Designing a minibinder against Nitrincola FliT

The starting design is a helical minibinder of 68 residues that lays its second and third helices against the helices of its target, the flagellar protein FliT from Nitrincola. Every structure and binding effect described here is a computer prediction, not a measurement.

Target sequence: MKNLMQLTHELGQLTSAAVKCCEDEDWQSLELYQEQRAVVLQALKEQLEQAPLVERDTAEAFREVIEATRLADQRIEAEVRAKRQQLMEEHSELQKTDKARRAYTRFD

Starting design: SARERFERARAAYRSAGGEDDANEAFIAMLDALPELNADEQEEAIGEILDDFLGDRDRDRDRDRDRDR

Computed backbone of the complex, before any changes:
Amino acid sequence: MKNLMQLTHELGQLTSAAVKCCEDEDWQSLELYQEQRAVVLQALKEQLEQAPLVERDTAEAFREVIEATRLADQRIEAEVRAKRQQLMEEHSELQKTDKARRAYTRFD
Amino acid sequence: SARERFERARAAYRSAGGEDDANEAFIAMLDALPELNADEQEEAIGEILDDFLGDRDRDRDRDRDRDR
Repeated sequence: MKNLMQLTHELGQLTSAAVKCCEDEDWQSLELYQEQRAVVLQALKEQLEQAPLVERDTAEAFREVIEATRLADQRIEAEVRAKRQQLMEEHSELQKTDKARRAYTRFD
Repeated sequence: SARERFERARAAYRSAGGEDDANEAFIAMLDALPELNADEQEEAIGEILDDFLGDRDRDRDRDRDRDR
């Protein structure tokens, strides 16, 4: 049976893996890790409801992991935003070319 | 009290105008967590998780745009 400490540790491991995926631009793996992190976060909520005894060490471990997770998410968000901006710029260039091509081919 | 510090930090987090201020407020929420009693810690951890997850959902209100 997983307890709050084990789930907290798992969240930290998945967060580190997600950061690495972002650095490697492995967006498929990032998506899978984000799904797993959501599962662990839900399990954390459920464990709190079932076994609310929170020892001092457990609360401190949770604090450390959540702080690291927040910083990682801000980094991930920034990198995803930059990639999205790249793709939007590429799409705009393709649309400019496509509009010129369509205008030209209308005489066909 | 630790509960009051947590609540003030959460309010500051929600009203923060920049990332640095939001980070300071969030860290203050986390710093108060170990000083809370067990019932308060359970509630606070849940609220921290809600705020953490809710931050991701703010820019994804597509359904409301479609209904409006």

From binder helix 2, Phe26, Leu30 and Leu33 cover a stretch of the target that includes Phe62, Arg63, Ile66 and Arg70. From helix 3, Ile45, Ile48 and Leu49 gather around target Phe62, while Phe52 rests against target Leu41, Thr69 and Arg70. Salt bridges join binder Asp31 to target Arg63 and binder Asp50 to target Lys45. All mutations are in the binder, and each mutant is compared with its parent, the best design up to that point.

What is the effect of Glu19Asp+Leu53Phe+Arg56Ala?

Prediction: The effect is negative. In the parent, Glu19 grazes target Gln74, Leu53 leans on target Leu41, and Arg56 pairs with target Asp73 while lying near the like charge of target Arg37. Alanine removes both the attraction and the repulsion, and phenylalanine adds bulk. The mutant cannot be placed reliably on the target, so the cause stays open.

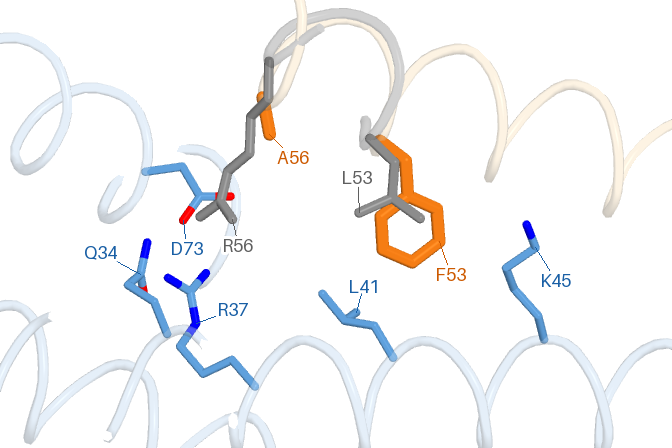
Leu53Phe+Arg56Ala near target Arg37, Leu41 and Asp73, with old side chains in gray, new ones in orange and target residues in blue. Dashes in these pictures mark polar contacts in a single prediction; the text follows the consensus of the predictions, so the two can differ.

How does Leu30Lys+Leu33Met+Ala38Met fare?

Prediction: This set is predicted to be very harmful. Binder Leu30 lies across target Arg63, Ile66 and Glu67 in the parent, Leu33 meets target Phe62, and Ala38 has no lasting contact. No dependable binding mode emerges for the mutant. A positive charge beside target Ile66 and Arg63 is a plausible problem, though the methionines may contribute.

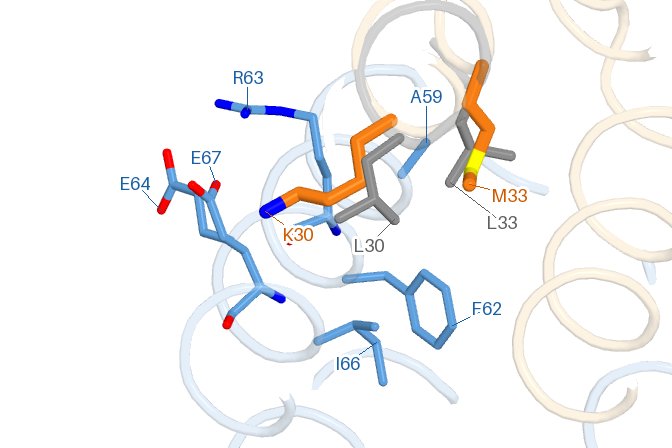
Leu30Lys+Leu33Met overlaid on the parent's pose, beside target Phe62, Arg63, Ile66 and Glu67.

What follows from Phe52Val+Arg56Ile?

Prediction: The pair has a negative predicted effect. Valine is probably too short to span target Leu41, Thr69 and Arg70 as the ring does, and isoleucine cannot keep the salt bridge to target Asp73. Either loss could matter, and the mutant's own contacts are uncertain.

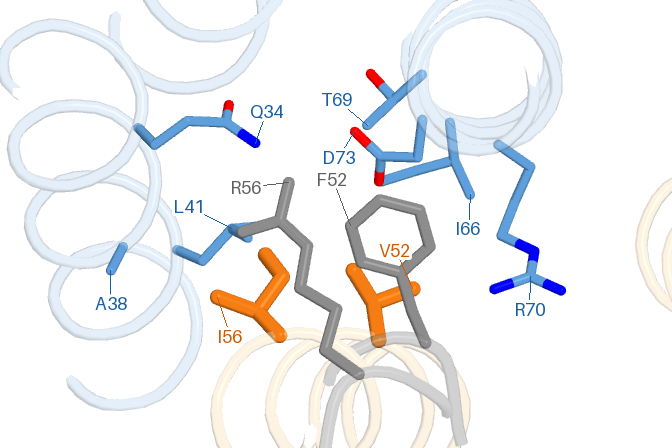
Phe52Val+Arg56Ile with target Leu41, Thr69, Arg70 and Asp73.

Does Glu42Leu+Gly46Glu+Phe52Ile help or hurt?

Prediction: It is predicted to be harmful. In the parent, Glu42 and Gly46 only brush target Leu48, with Glu42 also just reaching target Pro52. The mutations put a charge near that leucine and remove the aromatic ring at binder position 52. Without a trustworthy placement, the three changes cannot be told apart.

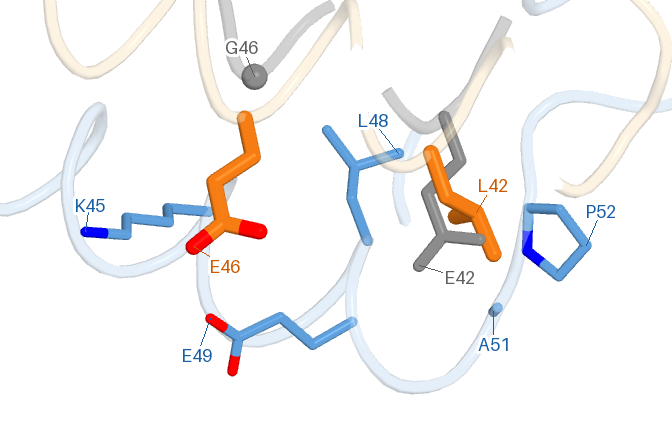
Glu42Leu+Gly46Glu near target Lys45, Leu48 and Pro52.

What happens with Gly46Ile+Leu49Ala?

Prediction: The effect comes out negative. Binder Leu49 sits among target Leu44, Lys45 and Phe62, and alanine would leave much of that space empty. A larger residue at binder position 46 apparently does not compensate, although the model gives no firm picture of this complex.

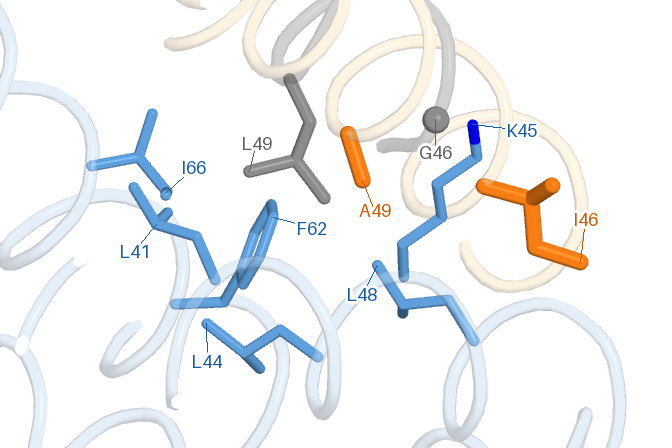
Gly46Ile+Leu49Ala with target Leu44, Lys45, Leu48 and Phe62.

How does Ile27His+Ile45Leu+Phe52Trp compare with the parent?

Prediction: These mutations are predicted to be harmful together. The parent's Ile27 skims target Glu67, Ile45 fits against target Leu48 and Phe62, and Phe52 occupies the site by target Thr69. Tryptophan may be too large there, or leucine may have an unsuitable shape, but the mutant's position is too doubtful to decide.

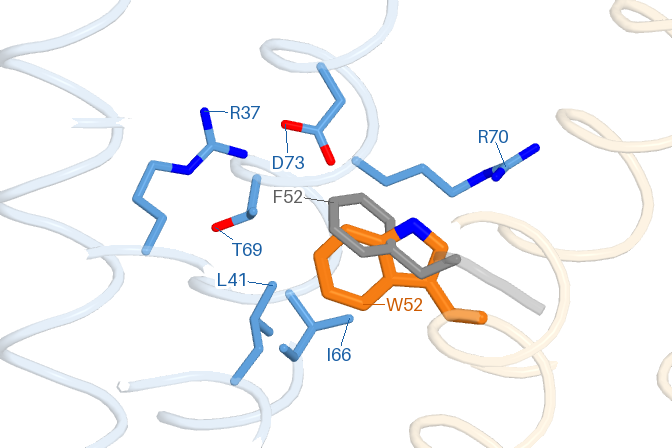
Phe52Trp among target Leu41, Ile66, Thr69, Arg70 and Asp73.

What does Glu42Lys do?

Prediction: The effect is positive, and this mutant becomes the parent. Where glutamate hardly reaches the target, Lys42 in helix 3 lies along target Leu48 and Val54 and hydrogen bonds to the backbone of target Ala51 in a loop. Lysine seems suited to the spot because its carbon chain can cover nonpolar groups while its amine donates to a backbone carbonyl. Binder Phe52 also gains contact with target Ile66.

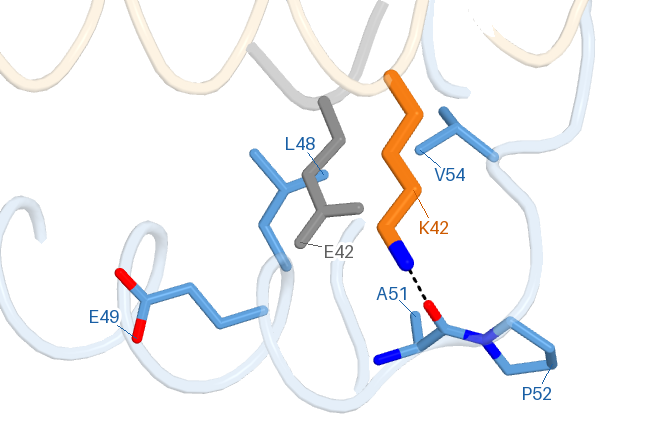
Glu42Lys beside target Leu48, Ala51 and Val54.

What is the effect of Pro34Glu+Ile45Thr?

Prediction: It is strongly negative. In the parent, Pro34 touches target Arg63 and has a backbone hydrogen bond with target Arg56, while Ile45 nestles among target Leu48, Val54, Ala59 and Phe62. The mutant finds no convincing fit. A smaller, polar threonine in that hydrophobic cluster is a likely cause, but the glutamate is not tested separately.

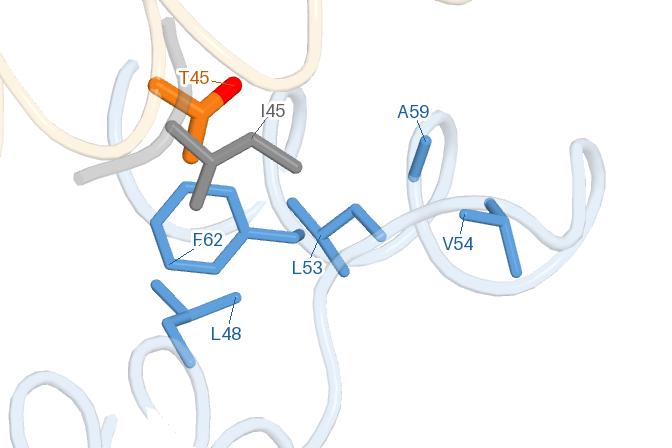
Ile45Thr with target Leu48, Val54, Ala59 and Phe62.

How does Leu49Glu+Phe52Leu fare?

Prediction: The pair is predicted to be very harmful. Glutamate brings a charge to where Leu49 meets target Leu44 and Phe62, and burying a charge is usually costly. Leucine also offers less surface than Phe52 to target Leu41, Ile66, Thr69 and Arg70. Both explanations rest on the parent's contacts, as the mutant's are unresolved.

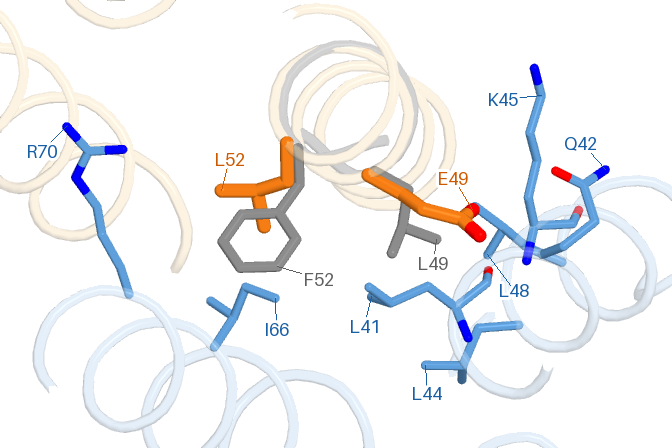
Leu49Glu+Phe52Leu overlaid on the parent's pose, near target Leu41, Leu44, Lys45 and Ile66.

Does Ile48Gln help or hurt?

Prediction: It has a strongly negative predicted effect. Binder Ile48 presses on target Phe62, whereas glutamine leaves that ring and only grazes target Ile66. Binder Lys42 and Ile45 also lose touch with target Val54 and Ala59, respectively. New contacts with target Leu48, Glu49 and Glu60 do not make up the difference, which suggests that hydrophobic cover around target Phe62 matters more.

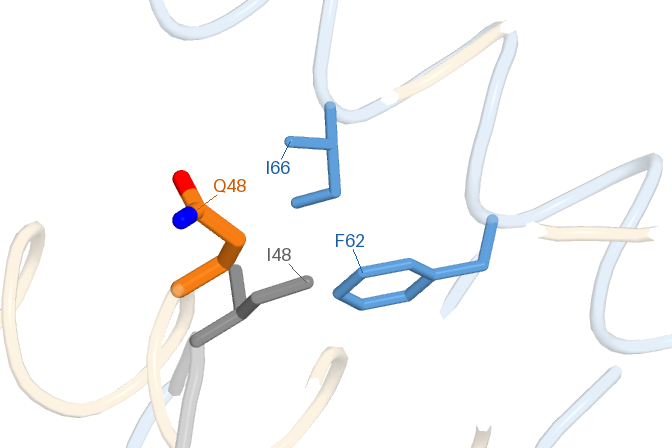
Ile48Gln beside target Phe62 and Ile66.

What happens with Leu49Gln?

Prediction: This mutation is predicted to be very harmful. The parent's leucine contacts target Leu44, Lys45 and Phe62, and with glutamine the binder has no well-defined place on the target. Because glutamine is neutral and is the only change, polarity even without charge appears to be poorly tolerated here.

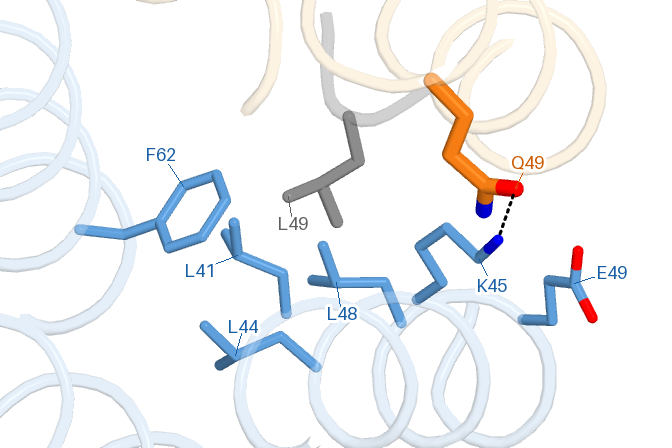
Leu49Gln among target Leu44, Lys45 and Phe62.

What follows from Lys42Arg?

Prediction: The effect is strongly negative. Arginine keeps the charge, but its broad, flat end group may not fit where lysine lies on target Leu48 and Val54 and reaches the backbone of target Ala51. No reliable complex is available to confirm this, yet positive charge alone is evidently not enough.

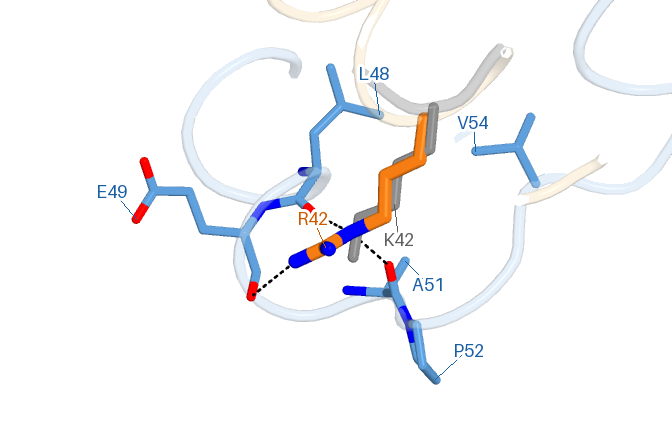
Lys42Arg near target Leu48, Ala51 and Val54.

How does Phe52Tyr compare with the parent?

Prediction: It is predicted to be helpful and is carried forward with Lys42. Tyrosine keeps the ring's contacts with target Leu41, Ile66, Thr69 and Arg70, and adds both packing and a hydrogen bond with target Asp73. The gain probably comes from reaching a polar partner at the edge of the site without giving up the existing fit.

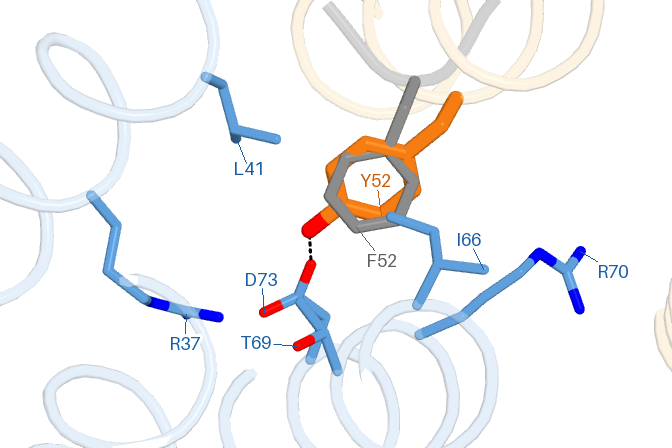
Phe52Tyr with target Leu41, Ile66, Thr69, Arg70 and Asp73.

What does Gly17Glu+Pro34Leu+Leu53Gln do?

Prediction: The combined effect is positive, so all three join the parent. Leu34 in helix 2 keeps proline's contact with target Arg63, adds target Glu60, and makes a backbone hydrogen bond with target Arg56. Gln53 trades leucine's packing against target Leu41 for a hydrogen bond to target Lys45. Binder position 17, in a loop, has no steady contact before or after. Elsewhere, binder Asp63 gains a salt bridge to target Arg84, while binder Asp55 loses one to target Arg70 and binder Ile48 loses contact with target Ile66. No single mutation can be credited.

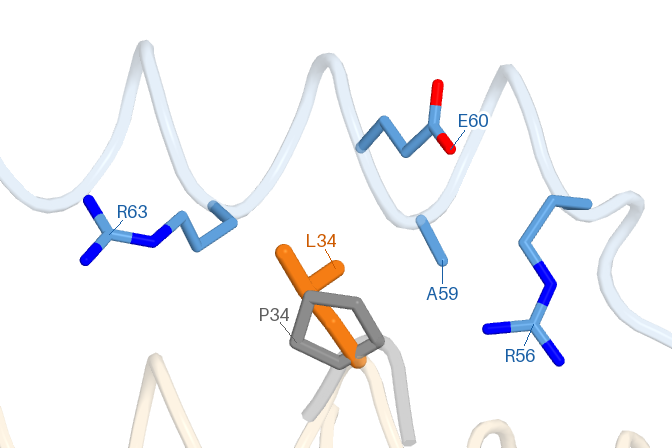
Pro34Leu beside target Arg56, Glu60 and Arg63.

What is the effect of Tyr13Trp+Asp31Asn+Asp39Leu?

Prediction: The set is predicted to be very harmful. In the parent, Tyr13 in helix 1 touches and hydrogen bonds to target Arg70, and Asp31 pairs with target Arg63. The mutant sits differently, with Trp13 against target Glu60 and Arg63 and Asn31 hydrogen bonded to target Lys45. Binder position 39 makes no lasting contact in either. The lost polar links may have helped to set the parent's orientation.

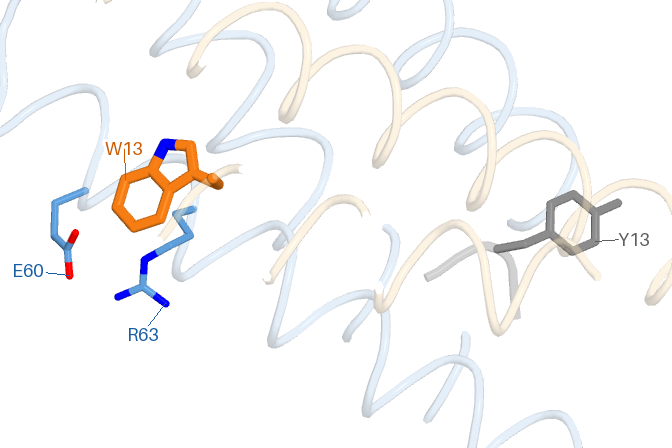
Tyr13Trp near target Glu60 and Arg63, with the parent overlaid on the mutant's pose.

How does Asn23Asp+Asp59Arg fare?

Prediction: The effect is positive, and both mutations are kept. Asp23 in helix 2 turns a hydrogen bond with target Arg70 into a salt bridge and retains the one with target Gln74. In helix 3, Asp59 faces the like charge of target Glu77, whereas Arg59 lies against it and forms a salt bridge. Binder Asp67 takes over from Asp63 in pairing with target Arg84, and binder Tyr13 stops packing against target Arg70. Better charge matching is the likely explanation, though each mutation's share is unknown.

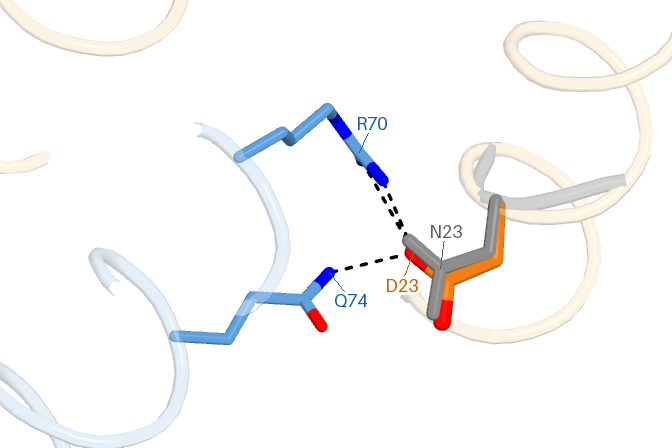
Asn23Asp with target Arg70 and Gln74.

The best design overall carries Gly17Glu+Asn23Asp+Pro34Leu+Glu42Lys+Phe52Tyr+Leu53Gln+Asp59Arg. It is predicted to be far better than the starting design, and its interface is modelled with confidence.

Final design: SARERFERARAAYRSAEGEDDADEAFIAMLDALLELNADEQKEAIGEILDDYQGDRDRRRDRDRDRDR

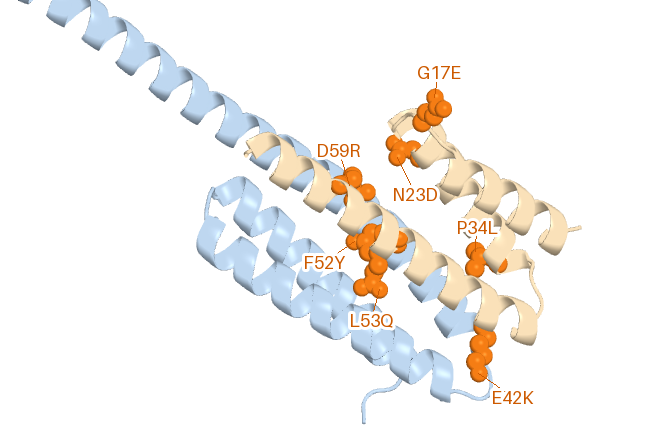
The whole final complex, with the target in pale blue, the binder in pale orange and the side chains that differ from the start as orange spheres.

The predictions favor a binder that covers target Phe62 and Ile66 and their surroundings with hydrophobic side chains: Phe26, Leu30 and Leu33 from helix 2, and Ile45, Ile48 and Leu49 from helix 3. Beside this core, single mutations support lysine at binder position 42, reaching the backbone of target Ala51, and tyrosine at binder position 52, reaching target Asp73.

Around the rim, the favored design matches charges, setting binder Asp23, Asp31, Asp50, Arg59 and Asp67 against target Arg70, Arg63, Lys45, Glu77 and Arg84, respectively. None of these pairs is tested alone, and binder Leu34 and Gln53 are likewise supported only as part of a group.

The clearest things to avoid, according to the predictions, are polar side chains at binder positions 48 and 49 and arginine at 42. Combined mutants also argue, less directly, against charge at binder position 30, polarity at 45, an aliphatic residue or tryptophan at 52, and giving up the links from binder Tyr13 and Asp31 to the target's arginines.